Antibody variants against a GNAT family acetyltransferase

The binder, an antibody Fv, covers a patch of a GNAT family acetyltransferase made of two helical stretches and the loops beside them. Every structure and binding outcome here is computed, and none is measured.

Target sequence, which may be one domain of the protein: MTSEGFDWSDAPPSPEAYVALRAAAGLGPRTLEAARRALPAGLCTVTVHHGERLVAMGRVVGDGGCFVQIVDVAVEPACQGDGLGRAVVNRLIDWIETNLPACCHVSLVSSERAEPLYARVGFERCLGMDRYAGAARLSPVLE

Starting binder: VH: QVQLQESGPGLVKPSQTLSLTCTVSAYSIDSIDEWNWIRQHPGKGLEWIGYIDYDGFTSYNPSLKSRVTISRDTSKNQFSLKLSSVTAADTAVYYCARLPFTTMSLSWGQGTTLTVSS VL: DIQMTQSPSSLSASVGDRVTITCRASQNIRSLLAWYQQKPGKVPKPLIYSADKLASGVPSRFSGSGSGTDFTLTISSLQPEDVATYFCHQSIGNSDTFGAGTKLELK

Numbering runs sequentially along each chain, without a standard antibody scheme. Binder residues are marked heavy or light, and all others belong to the target, where the patch spans roughly Q80 to N90 and E112 to G122. Each variant is compared with the parent, the best design up to that point.

Variant 1. Heavy E34 in CDR-H1 forms salt bridges with R86 and R120, and heavy F101 in CDR-H3 rests against E115 and P116. Would the binder bind better or worse after heavy E34Q and F101R? Prediction: Worse, so the parent stays. The glutamine hydrogen-bonds to R120 but cannot form salt bridges. The arginine pairs with E115 yet sits near the like charge of R125, and heavy D55 loses its salt bridge to R113. Either replacement could be responsible.

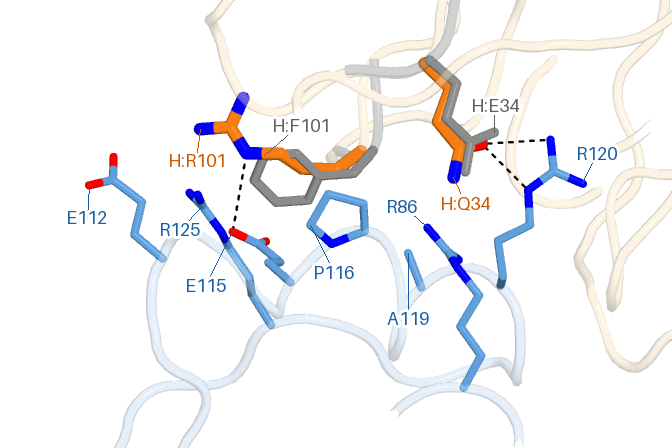
Heavy E34Q and F101R near R86, E115, P116, R120 and R125, with old side chains gray, new ones orange and target residues blue. Throughout, dashed lines are the polar contacts of just the one model drawn; some don't hold up in repeat predictions, and the text doesn't count them.

Variant 2. Heavy F57 in CDR-H2 lies against G83 and R86. What does heavy F57Y do to binding? Prediction: Nothing notable; binding holds steady. Tyrosine touches the same residues, which suggests that the ring makes the contact and the hydroxyl adds little here. The parent is kept.

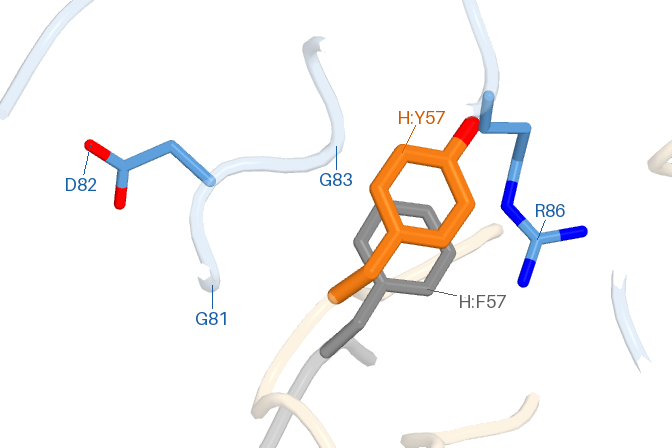
Heavy F57Y beside G81, D82, G83 and R86.

Variant 3. Heavy I32 in CDR-H1 contacts P116, heavy F57 contacts G83 and R86, and heavy M104 in CDR-H3 contacts A119 and R120. Light I92 in CDR-L3 grazes R120. Should heavy I32G, F57Y and M104R with light I92H be considered a gain-of-binding variant? Prediction: No, it loses binding and is dropped. The tyrosine keeps the ring's contacts and the histidine remains peripheral. Glycine gives up P116, the new arginine approaches R120, and heavy E34 loses its salt bridge to R86. Lost packing and charge repulsion are both plausible causes.

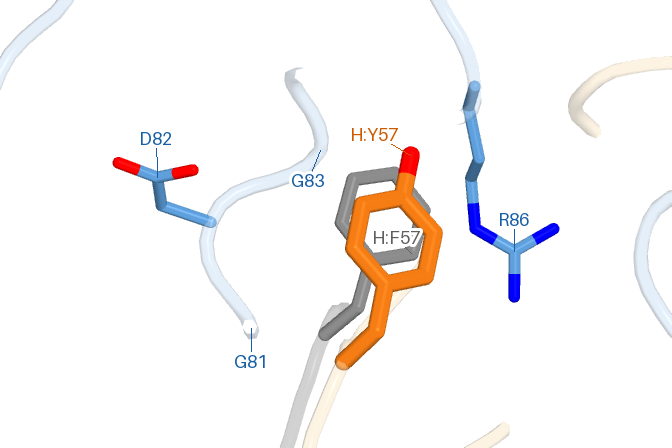
Heavy F57Y with G81, D82, G83 and R86 drawn.

Variant 4. Heavy Y54 in CDR-H2 packs against R113 and P116 and hydrogen-bonds to the R113 backbone, while the backbone of light S91 bonds to R120. Heavy F57 and M104 still meet G83 and R86, and A119 and R120, respectively. Is binding better or worse after heavy Y54D, F57Y and M104R with light S91D? Prediction: Much worse, and the parent stays. The binder has no reliable modelled position, so its contacts cannot be read. Removing the heavy Y54 ring or placing arginine near R120 may contribute, but neither is isolated.

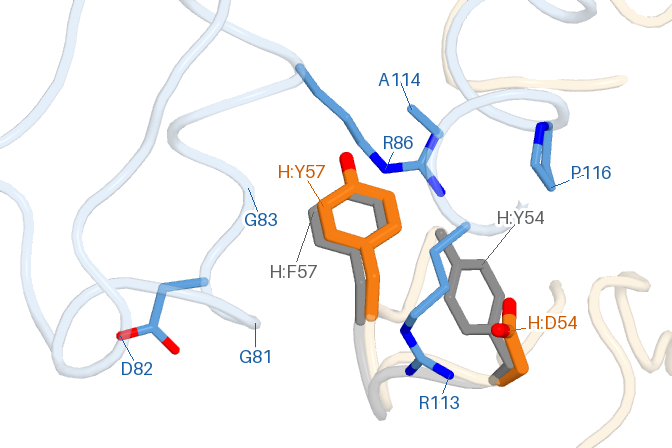
Heavy Y54D and F57Y near G83, R86, R113 and P116, with the variant laid onto the parent's pose.

Variant 5. Heavy M104 sits against A119 and R120. What does heavy M104Q alone do to binding? Prediction: It leaves binding about the same. Glutamine, neutral and similar in length, keeps the contact with A119 but not R120. The methionine appears dispensable, though the parent is retained for now.

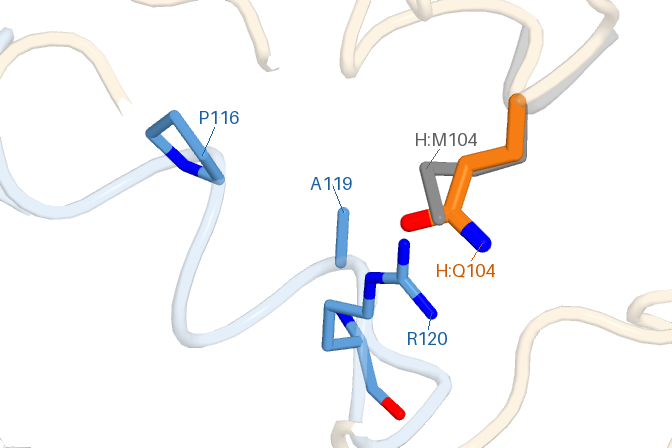
Heavy M104Q beside P116, A119 and R120.

Variant 6. Light L32 in CDR-L1 packs against G122. Does light L32I count as a gain-of-binding variant? Prediction: No, it loses binding and is set aside. Isoleucine only brushes A119, R120 and G122. It branches closer to the backbone than leucine does, and probably fits this spot less well despite being equally hydrophobic.

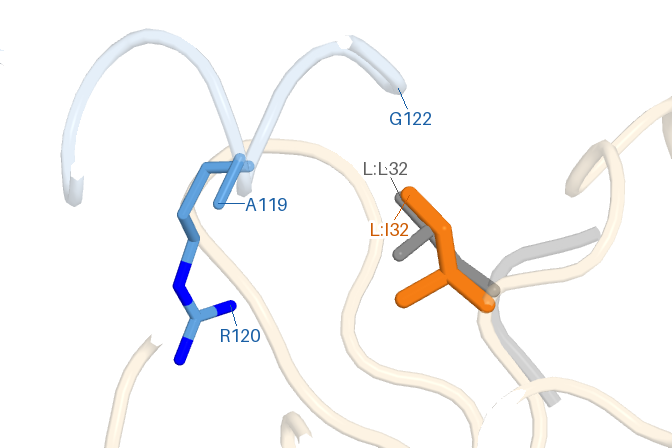
Light L32I near A119, R120 and G122.

Variant 7. Heavy I32 touches P116, and heavy M104 touches A119 and R120. Would the binder bind better or worse after heavy I32Y and M104Q? Prediction: Better, and both replacements enter the new parent. Tyrosine keeps P116 and extends to E112 and R113, while glutamine makes only glancing contact. Heavy D55 also gains a hydrogen bond to the G81 backbone. Since heavy M104Q alone is neutral, the tyrosine's longer reach is the likelier explanation.

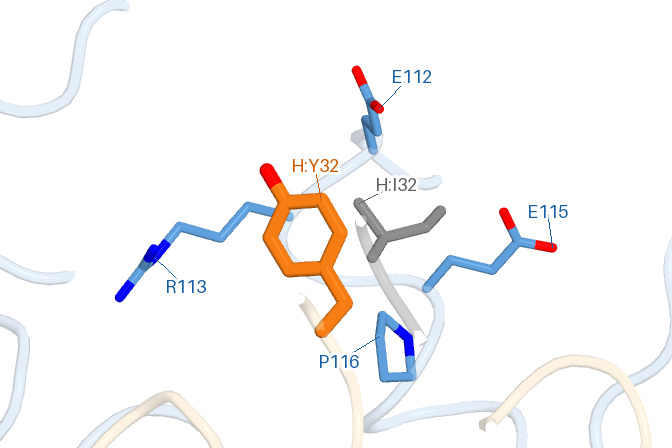
Heavy I32Y with E112, R113, E115 and P116.

Variant 8. Heavy E34 pairs with R86 and R120, and heavy Q104 grazes A119 and R120. What do heavy E34K and Q104D do to binding? Prediction: They weaken it greatly, and neither is kept. Lysine puts a positive charge beside R120, and aspartate finds no lasting partner. The binder shifts, so that heavy D30 and S31 engage R113, while heavy Y51 leaves R120 and heavy D55 leaves G81. Charge reversal beside the arginines is the likely problem, consistent with variant 1, although neither variant changes heavy E34 alone.

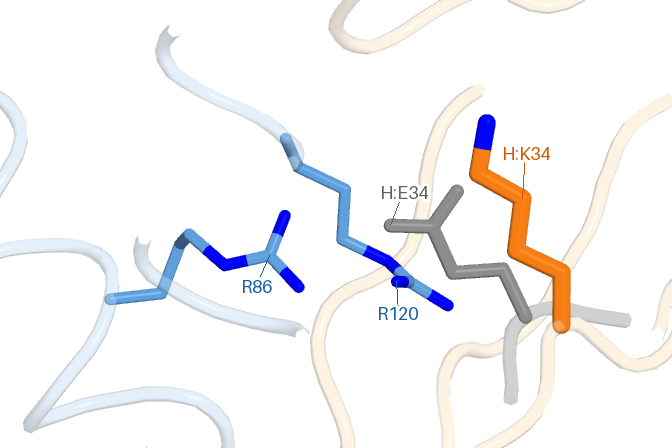
Heavy E34K near R86 and R120.

Variant 9. Heavy D55 in CDR-H2 forms a salt bridge with R113 and hydrogen-bonds, partly through its own backbone, to the backbone of the G81 to G83 loop. Should heavy D55F be considered a gain-of-binding variant? Prediction: No, it loses binding by a wide margin and is discarded. No dependable pose emerges. A phenyl ring can neither pair with the arginine nor replace the carboxylate's hydrogen bonds, and it may be too bulky beside this loop.

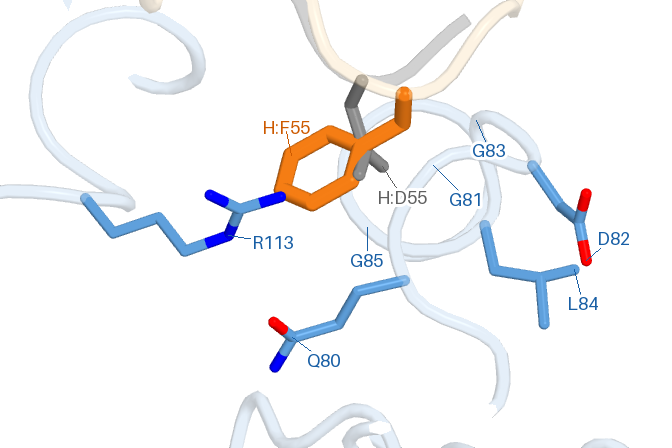
Heavy D55F near Q80 to G85 and R113, with the variant laid onto the parent's pose.

Variant 10. Heavy D55 links the same loop and R113, while light L32 now only skims A119, R120 and G122. Is binding better or worse after heavy D55Y and light L32N? Prediction: Much worse, so the parent stands. The binder's placement is again uncertain. Given variant 9, losing the aspartate could be enough, and a hydroxyl on the ring brings no evident rescue. The asparagine's share is unknown.

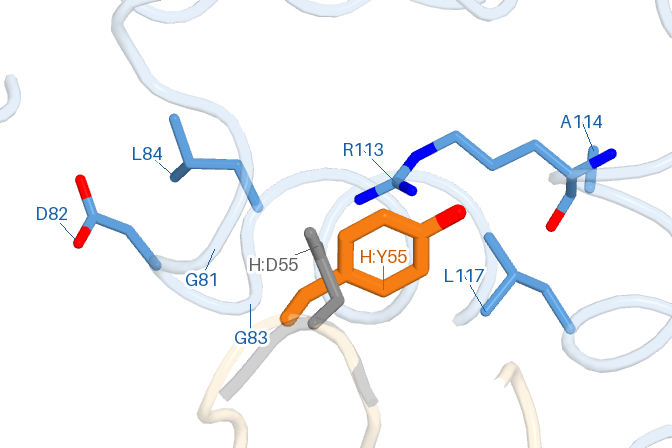
Heavy D55Y near G81 to L84 and R113, with the variant laid onto the parent's pose.

Variant 11. Beside heavy D55 and its bonds to the loop and R113, heavy G56 lightly touches G81, D82 and G83. What do heavy D55W and G56Q do to binding? Prediction: They weaken it sharply and are dropped. Tryptophan rests on R113 without the salt bridge or loop bonds, and glutamine makes no stable contact. Heavy E34 loses its salt bridge to R86, and heavy Y54 loses its R113 hydrogen bond and P116 packing. Added bulk in this turn plausibly unsettles neighboring contacts.

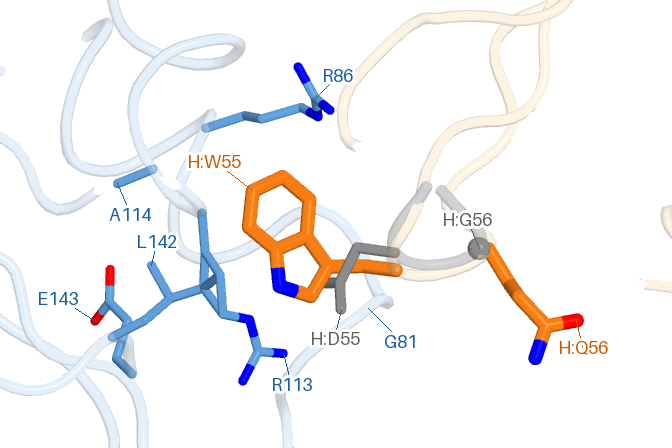
Heavy D55W and G56Q near G81, R86, R113 and A114, with the parent laid onto the variant's pose.

Variant 12. Heavy F101 covers E115 and P116. Is heavy F101I a gain-of-binding variant? Prediction: No, it loses binding, and phenylalanine stays. Isoleucine touches the same residues. Elsewhere, light K53 gains a salt bridge to E124, light L32 settles against G122, and heavy D55 stops packing against G81. These contacts do not clearly explain the loss, but a flat ring may suit this surface better than isoleucine or the arginine of variant 1.

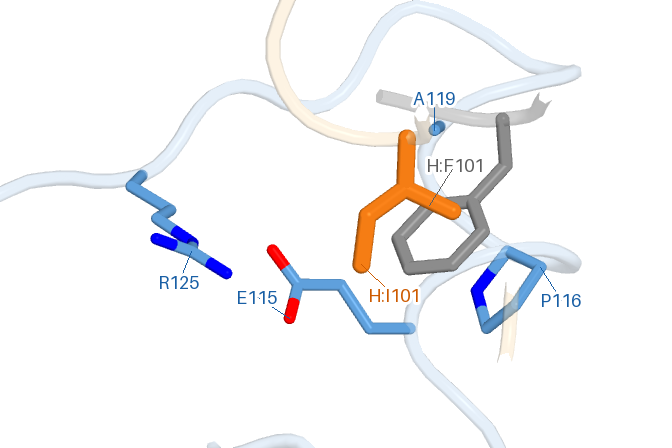
Heavy F101I beside E115, P116, A119 and R125.

Variant 13. Heavy Y32 lies against E112, R113 and P116. Would the binder bind better or worse after heavy Y32K? Prediction: Better, making this the new parent. Lysine keeps E112 and P116 but leaves R113. Like tyrosine, it reaches farther than the original isoleucine. Its positive charge may also suit the acidic E112, although no salt bridge appears, so the contacts leave the gain partly unexplained.

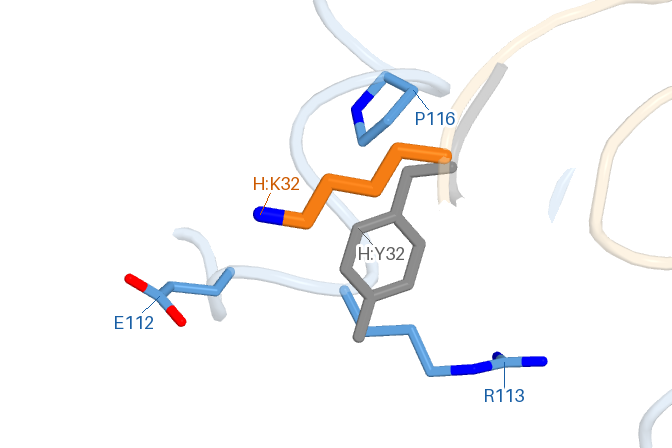
Heavy Y32K with E112, R113 and P116.

Variant 14. Heavy K32 touches E112 and P116. In CDR-H2, heavy Y51 leans on R120 and heavy D53 pairs with R86, while the light G93 backbone hydrogen-bonds to R120. What do heavy K32I, Y51W and D53V with light G93D do to binding? Prediction: They weaken it severely, and none is carried forward. The complex cannot be modelled with confidence. The variant undoes the gains at heavy position 32, removes an acidic partner of R86 and adds bulk near R120, so the cause cannot be assigned.

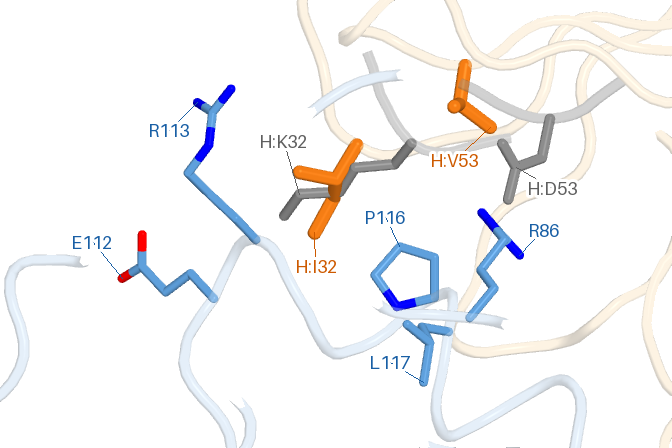
Heavy K32I and D53V near R86, E112, R113 and P116.

Variant 15. Heavy E34 pairs with R86 and R120, light G93 bonds to R120 through its backbone, and light D96 forms a salt bridge with it. Light R30 grazes E97, V121 and G122. Should heavy E34Q with light R30L, G93N and D96E be considered a gain-of-binding variant? Prediction: No, it loses much of its binding, and the parent stays. No trustworthy pose is found. Several partners of R120 change together, which probably disrupts the arrangement around it even though light position 96 stays acidic.

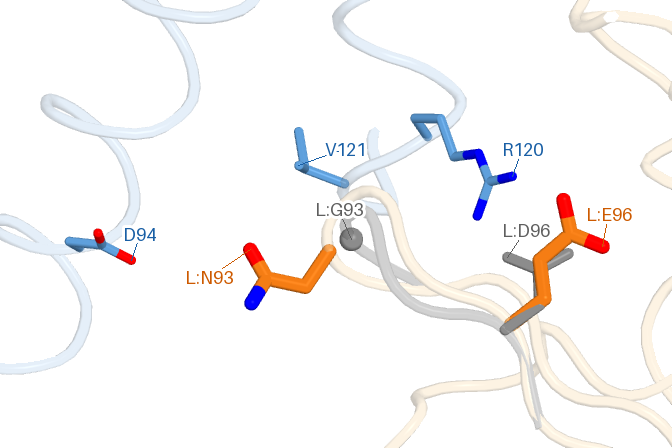
Light G93N and D96E near the target's D94, R120 and V121, with the variant laid onto the parent's pose.

Variant 16. Heavy Y51 rests on R120, and heavy F57 on G83, R86 and A87. Heavy P100 and S105 in CDR-H3 have no consistent target contact. Is binding better or worse after heavy Y51S, F57Y, P100L and S105T? Prediction: Better, and all four are kept. Tyrosine preserves the ring's contacts and hydrogen-bonds to N90, while the serine, leucine and threonine make no lasting contact. Light N94 and the light G93 backbone gain hydrogen bonds to R86, though heavy E34 and D53 lose some packing. The smaller serine may let these neighbors rearrange, but heavy F57Y alone is neutral in variant 2, and no single replacement can be credited.

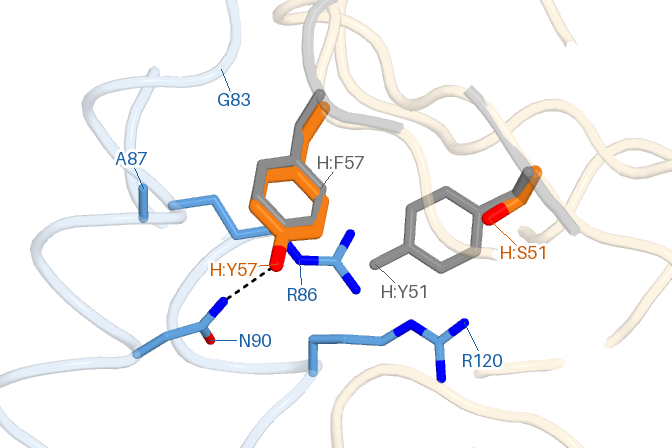
Heavy Y51S and F57Y near G83, R86, A87, N90 and R120.

Variant 16 is the best design overall, with a confidently modelled interface and far better predicted binding than the start. It carries heavy I32K, Y51S, F57Y, P100L, M104Q and S105T, and the light chain is unchanged.

Final binder: VH: QVQLQESGPGLVKPSQTLSLTCTVSAYSIDSKDEWNWIRQHPGKGLEWIGSIDYDGYTSYNPSLKSRVTISRDTSKNQFSLKLSSVTAADTAVYYCARLLFTTQTLSWGQGTTLTVSS VL: DIQMTQSPSSLSASVGDRVTITCRASQNIRSLLAWYQQKPGKVPKPLIYSADKLASGVPSRFSGSGSGTDFTLTISSLQPEDVATYFCHQSIGNSDTFGAGTKLELK

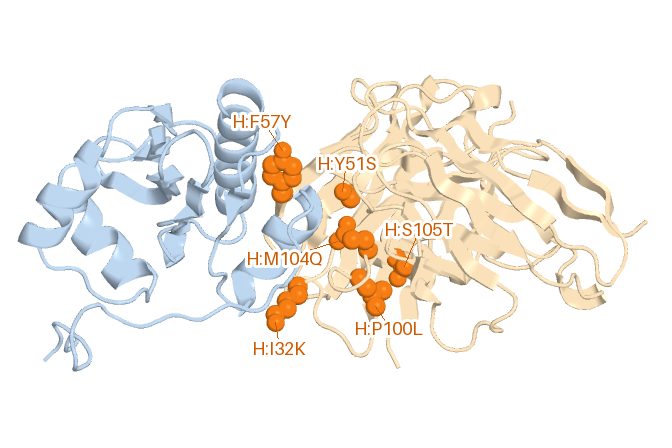
The whole final complex, with the target pale blue, the binder pale orange and side chains that differ from the start as orange spheres.

For this target, the predictions favor acidic side chains facing its arginines: heavy E34 for R86 and R120, heavy D53 for R86, heavy D55 for R113, and light D96 for R120. Heavy D55 also bonds to the G81 to G83 loop, and it has the clearest support, since replacing it alone causes a large predicted loss. The backbones of light S91 and G93 add hydrogen bonds to R120, and light N94 bonds to R86 and N90.

Around this polar network, the predictions favor rings at heavy Y54 over R113 and P116, heavy F101 over E115 and P116, and heavy position 57 over G83, R86 and A87. Heavy position 32 does best with a long side chain that reaches E112, especially lysine, while heavy position 104 accepts methionine or glutamine. They argue against aromatic residues at heavy position 55 and isoleucine at heavy 101 or light 32. On the evidence of combined replacements only, they also discourage new positive charges beside R120 and changing several of its partners at once.